The binding site on archaeal GMP synthase [glutamine-hydrolyzing] subunit A posed a mixed chemical problem: aromatic rings, polar side chains, charges of both signs and glycine-rich loops all shared one surface. All structures and binding effects described here were computed, not measured.

Target sequence: MRELKILVVNNYGQFCHLIHRAVRDLDMDTKIIPNVTPIEDILAEEPDGLILSGGPEMERAGLCFDYVREIDIPILGICLGHQAIALAYGGHVHSGKKGGYAEIEIEVIEEDDILRGLGPKITVWASHADEVAILPEGFIHLARSDICEIEAMRHPTKPIYGVQWHPEVSHTKKGDELLTNFFEVCDRY

Starting 85-residue minibinder: MSEEELVELILELFKYLDLGEIVELLMDAGFTAEQLYKAFEKAFIKEMRKYYPGTSEKALKTLVEIYMDGLAKTIAEYEEEQRRK

Here is the predicted structure of the unmutated complex.
């Protein structure tokens, strides 16, 4: 796989730097950008893909809704980024009963693209209070867990993916495989 | 600059810079690795308690260890680059 240019959009998540580290350690050209970076400046970088970080507050997601609707390259949303994709396409986000703050087991429903080779179950690190409650119309449901029904999803035709857990955290099993699967999407696009 | 002032500076810098850039900026300014370890740990804990108050103490300790390992690797990379200069 060639060296791809992957921009990490900072939504003020404490794990944003771990995303950057994980992408760099997989031999990609990467940097963190503010979530208020104008779309024209993002496009001028000629990125092969975007990763939207987690964050504490949807109100601080900046321009991420515009990014997911308007930028025509692969996008992976992690945690808050996953929720922002859902909201951008007409889904719904609500507070989970307890949230996810531990290692959890998720069931892979559909291995297409980013979850290829990861099923039928994987242990991941979860750290979230909110969750996607209603999948956007037409989106494909990729994974679930006992605490969060919509753990992963993708757009029906665009290379836009979301995961509620943290593949960048060392306690997440096969986090590097998920990221590599996303890079394969970026490389073919 | 006091440790508390450094903590607040680190929190402000994270809005704009990646970890490698912050480490380079602060260590070029003369802060030691020990000062950074203390300030980054405090900054991380402060943010976790503010935004993720449901996190158990056991989970928080684990998250701190993961975060601090990333910092240690970043500082080691900075120090290696300085030896080449």
């Amino acid at each position: 796989m060639r060296e791809l240019k992957i921009l990490v959009v900072n939504n003020y998540g404490q794990f944003c730097h771990l995303i950057h580290r994980a992408v760099r350690d997989l031999d990609m050209d990467t940097k963190i950008i503010p979530n208020v970076t104008p779309i024209e400046d993002i496009l001028a970088e000629e990125p092969d893909g975007l990763i939207l970080s987690g964050g504490p507050e949807m109100e601080r997601a900046g321009l991420c809704f515009d990014y997911v609707r308007e930028i025509d390259i692969p996008i992976l949303g992690i945690c808050l980024g996953h929720q922002a994709i859902a909201l951008a396409y007409g889904g719904h986000v609500h507070s989970g009963k307890k949230g996810g703050y531990a290692e959890i087991e998720i069931e892979v429903i559909e291995e297409d693209d980013i979850l290829r080779g990861l099923g039928p179950k994987i242990t991941v690190w979860a750290s979230h209070a909110d969750e996607v409650a209603i999948l956007p119309e037409g989106f494909i449901h990729l994974a679930r867990s006992d605490i969060c029904e919509i753990e992963a999803m993708r757009h029906p035709t665009k290379p836009i993916y979301g995961v509620q857990w943290h593949p960048e955290v060392s306690h997440t099993k096969k986090g590097d495989e998920l990221l590599t699967n996303f890079f394969e999407v970026c490389d073919r696009y | 600059m006091s440790e508390e002032e450094l903590v607040e500076l680190i929190l402000e810098l994270f809005k704009y810079l990646d970890l490698g850039e912050i480490v380079e900026l602060l260590m070029d300014a003369g802060f030691t690795a020990e000062q950074l370890y203390k300030a980054f740990e405090k900054a991380f804990i402060k943010e976790m308690r503010k935004y993720y108050p449901g996190t158990s103490e056991k989970a928080l300790k684990t998250l701190v260890e993961i975060y601090m390992d990333g910092l240690a690797k970043t500082i080691a990379e900075y120090e290696e680059e300085q030896r080449r200069k």

Each variant made swaps in the incumbent, the best binder up to that point.

The first variant combined D18→E, G54→D and E77→I. Loop residue D18 had rested against target H20 and I32, loop residue G54 had grazed target Y101, and E77 in helix 4 had formed salt bridges with target R21 and R24. The predicted consequence was weaker binding. No reliable pose emerged, so contacts could not explain the loss, although isoleucine cannot form a salt bridge.

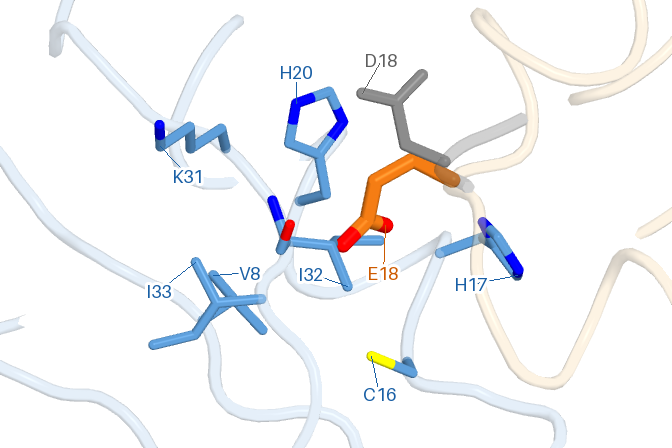
D18→E laid onto the earlier pose near target H20 and I32, with the old side chain gray, the new one orange and target residues blue. Only one of the repeated predictions is pictured each time, with dashes for its possible hydrogen bonds; the discussion ignores those that don't recur across predictions.

Next came D18→N, E47→Y and T62→I. D18 had touched target H20 and I32, E47 in helix 3 had lacked a steady partner, and T62 in helix 4 had met target W125 and H171. Incorporating these swaps raised predicted affinity greatly, and the variant became the incumbent. Y47 lay against target Q14 and P56 and hydrogen-bonded to the target's Y12 backbone, while I62 kept both partners and N18 only target I32. The added ring and a greasier side chain beside tryptophan plausibly buried more surface, but no swap was tested alone.

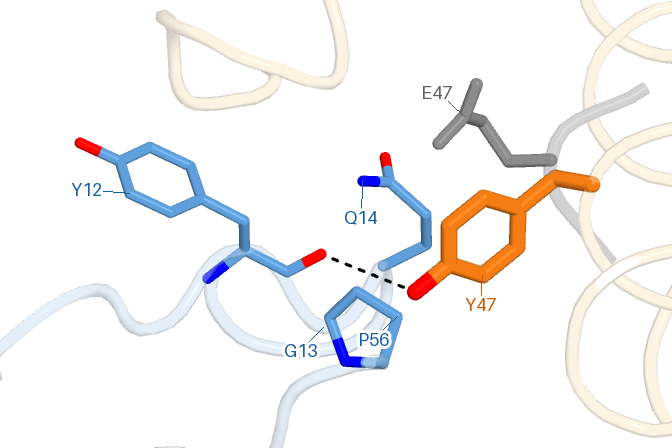
E47→Y with target Y12, G13, Q14 and P56.

F44→Y, in helix 3, was paired with A76→E, in helix 4. F44 had nestled against target Q14 and F15, whereas A76 had made no lasting contact. Against the incumbent, modelled affinity was far lower. Y44 retained only target Q14, E76 found no partner, and binder Y47 lost its hydrogen bond. The added hydroxyl may have fitted poorly beside the target's phenyl ring.

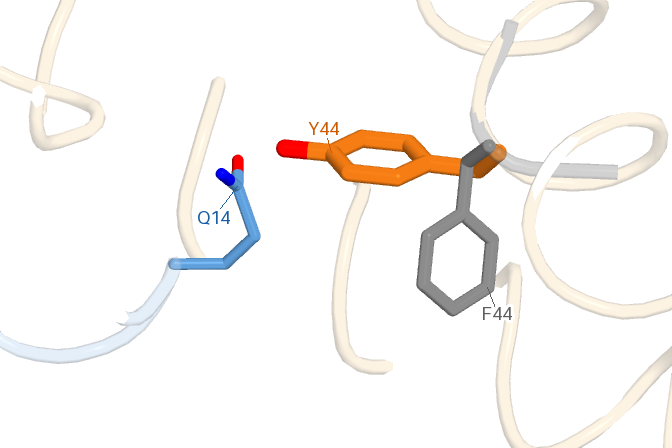
F44→Y beside target Q14, with the old binder laid onto the new pose.

G70→D gave a side chain to a helix 4 position that had only brushed target H17 and R21. Predicted binding improved, and the swap was carried forward. D70 formed a hydrogen bond with target H17, leaned on target L18 and made a salt bridge with target R21. The carboxylate probably suited this pairing of hydrogen-bond donor and positive charge.

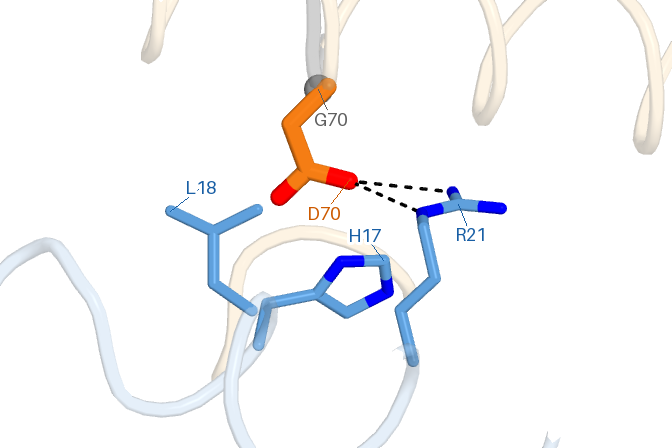
G70→D with target H17, L18 and R21.

Another variant joined L63→A to A76→E, both in helix 4. L63 had contacted target F15 and W125, while A76 still had no steady partner. The pair was predicted to boost affinity, and both swaps entered the incumbent. A63 kept target W125, and binder I66 gained contacts with target F15 and W125, suggesting that the smaller residue let the helix settle differently. E76 remained unengaged, though an indirect contribution could not be excluded.

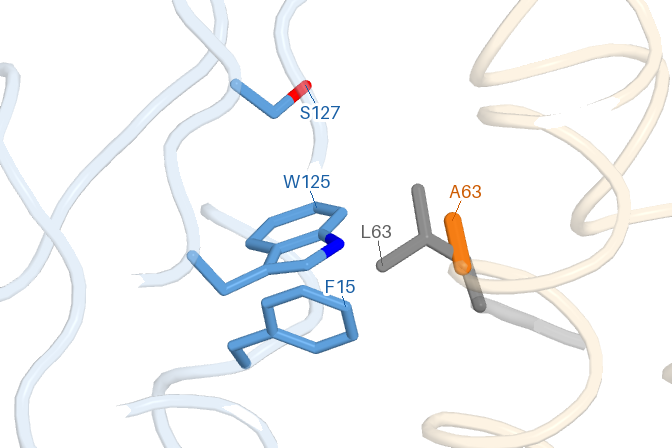
L63→A with target F15, W125 and S127.

Y67→Q and K73→E also changed helix 4, where Y67 had covered target Q14 and F15 and K73 had lain along target R21. Computed affinity fell far below the incumbent's. In a shifted pose, Q67 traded ring packing for a hydrogen bond to the target's Q14 backbone. E73 formed a salt bridge with target R21 but approached the like charge of target D25. Lost packing, repulsion or both could have outweighed the new bonds.

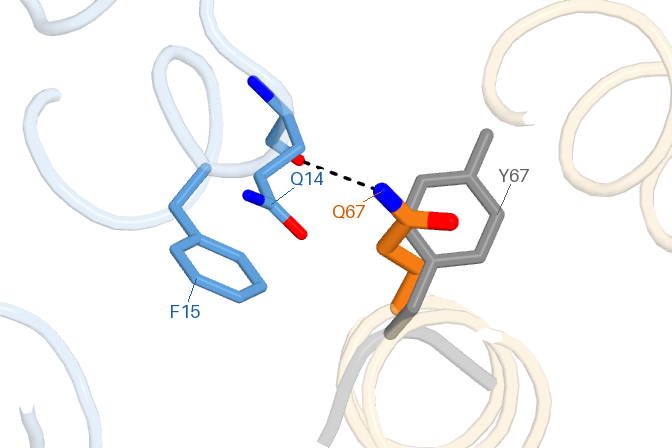
Y67→Q with target Q14 and F15.

F44→K alone replaced the helix 3 ring that had touched target Q14 and F15. The modelled effect was much weaker binding. K44 hydrogen-bonded to the target's Q14 backbone, and the pose moved. Like tyrosine, lysine gave up the contact with target F15, implying that this position preferred a wholly nonpolar side chain.

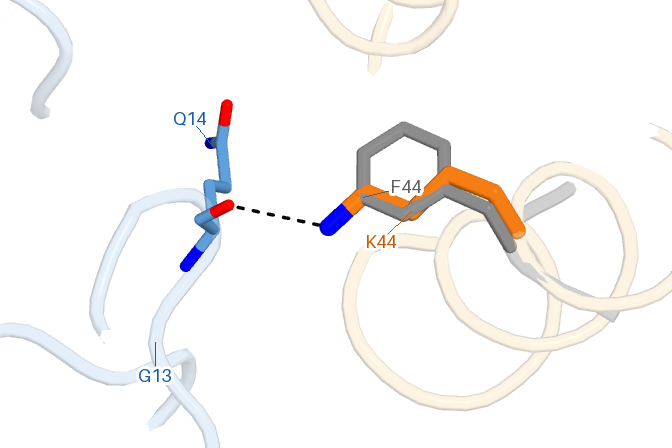
F44→K near target G13 and Q14, with the old binder laid onto the new pose.

L19→E and Y67→M followed. L19 in helix 2 had touched target H17, and Y67 had touched target Q14 and F15. Introducing both reduced predicted affinity. The new residues kept those partners, but binder F44 lost its hold on target Q14 and F15. The Y67 ring may have supported the surrounding packing, although the new charge at binder position 19 could also have cost something.

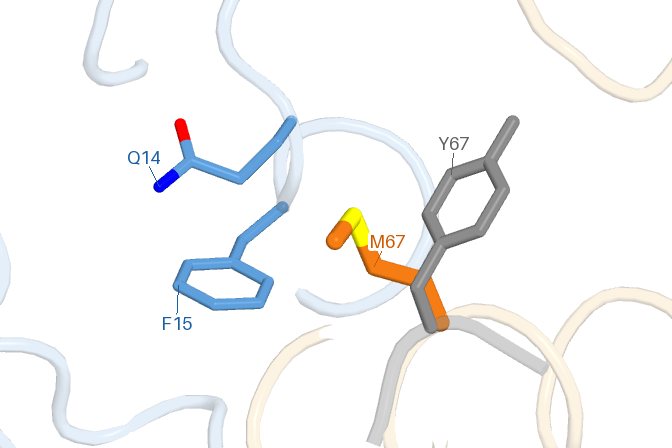
Y67→M with target Q14 and F15.

Y16→K, G20→S and E77→K were tried together. Y16 in helix 1 and G20 in helix 2 had skimmed target Y12 and H17 respectively, while E77 had paired with target R21 and R24. Expected affinity was far lower than the incumbent's. K16 and S20 stayed peripheral, but K77 lost both salt bridges and placed a positive charge near target R24, making the charge reversal the likeliest cause.

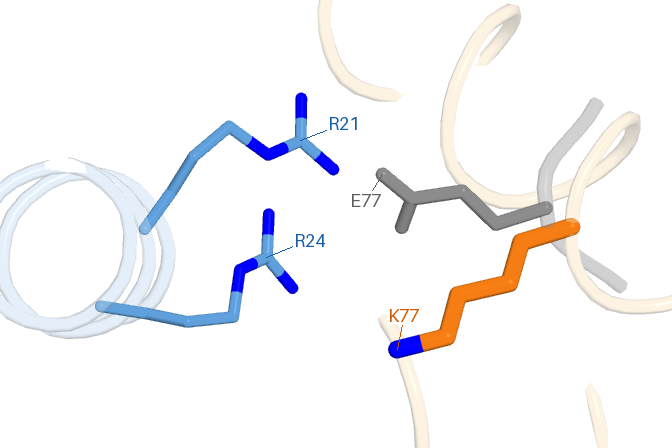
E77→K with target R21 and R24.

Y16→W accompanied G54→S. Y16 had scarcely reached target Y12, and G54 had shared a backbone-to-backbone hydrogen bond with target K98. Predicted binding held roughly level, and the incumbent stayed. W16 remained marginal, while S54 lost the bond and merely grazed target K98, G99 and G100. That bond was perhaps dispensable, unless the swaps offset each other.

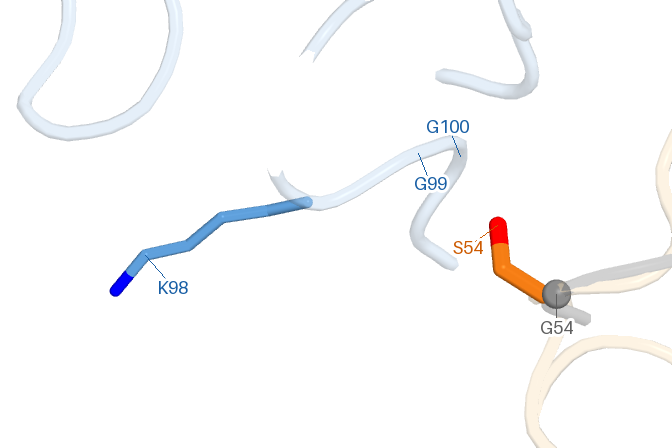
G54→S with target K98, G99 and G100.

Y16→E put an acid at the same helix 1 position, in place of the ring that had brushed target Y12. The swap left modelled affinity essentially unaltered and was not kept. E16 touched target Y12 just as lightly, so the position was probably too peripheral for its chemistry to matter much.

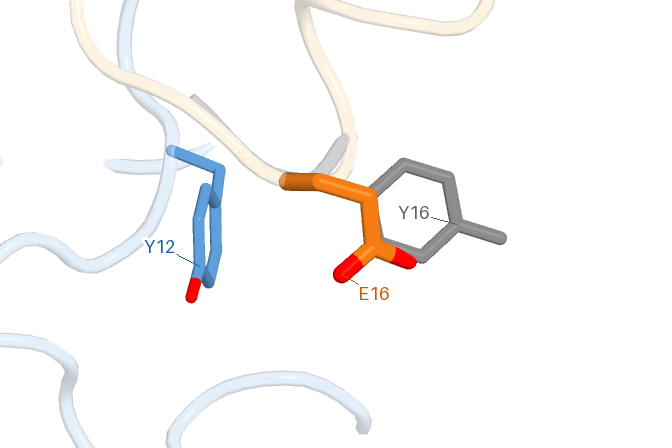
Y16→E beside target Y12.

The next variant carried Y52→N, T55→Q and I66→Y. In the binder's loop, Y52 had touched target H128, and T55 had hydrogen-bonded to the target's G100 backbone. I66 in helix 4 had sat among target F15, W125, V169 and H171. Relative to the incumbent, predicted affinity dropped steeply. The pose shifted, both loop residues moved to target Q14, and Y66 exchanged target W125 for target L18 while hydrogen-bonding to target H171. Tyrosine may have been too bulky, but the lost loop contacts offered another explanation.

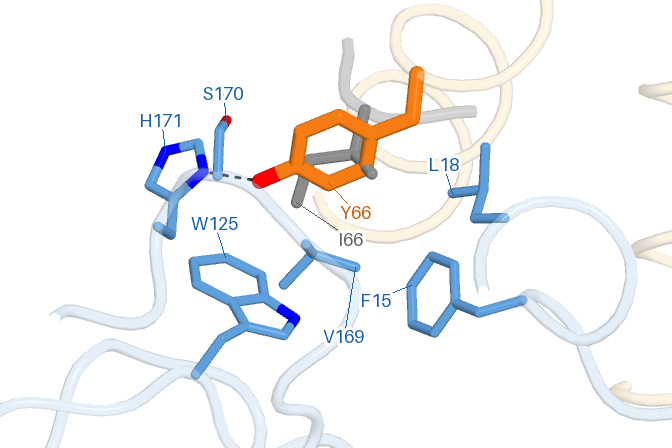
I66→Y among target F15, L18, W125, V169 and H171.

K15→G removed the side chain of a helix 1 residue whose backbone had hydrogen-bonded to target R60. Computed binding worsened sharply. G15 preserved that bond, so local contacts did not explain the result. Glycine may have loosened the helix, and farther away binder F44 lost touch with target F15.

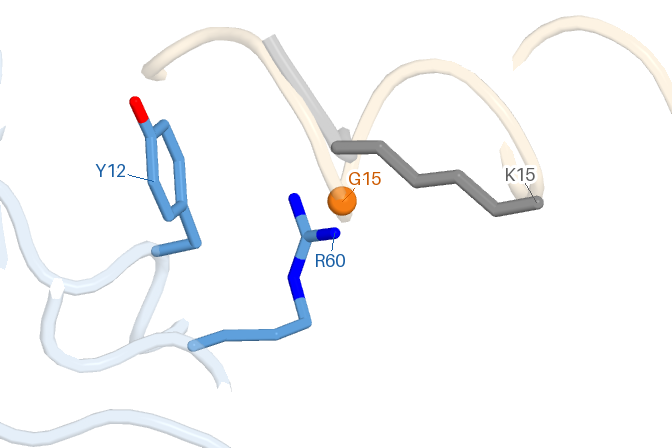
K15→G with target Y12 and R60.

K15→V was then combined with S56→A and A59→R. K15 had bonded to target R60, loop residue S56 had grazed target G100, and A59 in helix 4 had lightly met target G100 and A102. Together the swaps lowered predicted affinity. In an altered pose, V15 engaged target N10 and Y12, R59 met target Y101, and A56 had no steady partner. Binder F44 lost both its contacts. Valine, like glycine, favors helices less than lysine does, which might have contributed.

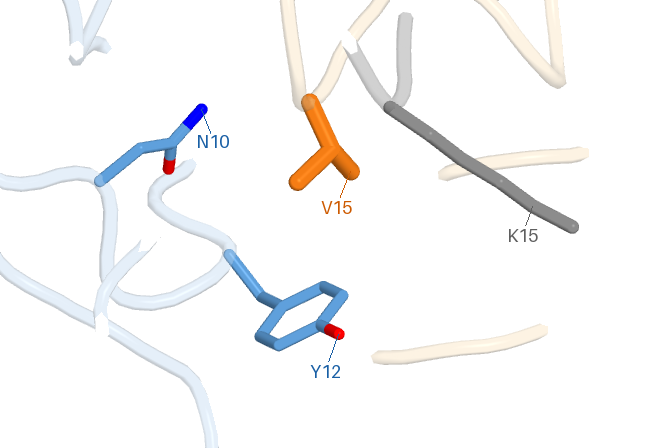
K15→V near target N10 and Y12, with the old binder laid onto the new pose.

D70→M and E77→K replaced two helix 4 acids. D70 had engaged target H17, L18 and R21, and E77 had bridged target R21 and R24. This variant's modelled affinity was far below the incumbent's. M70 still touched target H17 and L18 but made no polar bonds, and K77 had no stable contact. Leaving the target arginines without these counter-charges probably drove the loss.

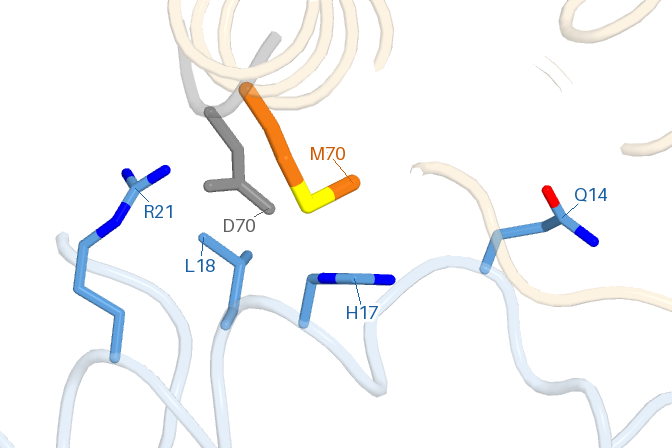
D70→M with target Q14, H17, L18 and R21.

The best design overall was the fifth variant, which had accumulated D18→N, E47→Y, T62→I, L63→A, G70→D and A76→E. It was predicted to bind far better than the start, with a confidently modelled interface.

Final sequence: MSEEELVELILELFKYLNLGEIVELLMDAGFTAEQLYKAFEKAFIKYMRKYYPGTSEKALKIAVEIYMDDLAKTIEEYEEEQRRK

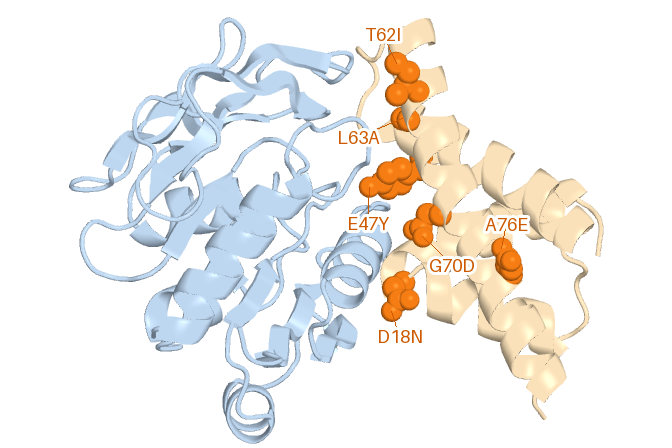
The final complex, with the target pale blue, the binder pale orange and side chains that differ from the start as orange spheres.

The predictions favored a hydrophobic center with an acidic flank. Binder rings F44, Y47 and Y67 covered the target's Q14, F15 and P56 patch, while aliphatic I62 and I66 and a small A63 fitted around target W125. Binder acids D70 and E77 answered the target's H17, R21 and R24, with D70 the only gain traced to a single swap. Binder position 15 did best as the helix-friendly lysine, whereas position 16 tolerated both a larger ring and an acid. The predictions disfavored polar groups at binder position 44 and glycine at 15. On the less direct evidence of combined swaps, they also argued against losing the ring at 67, enlarging 66 while changing the loop at 52 and 55, and placing a positive charge at 77.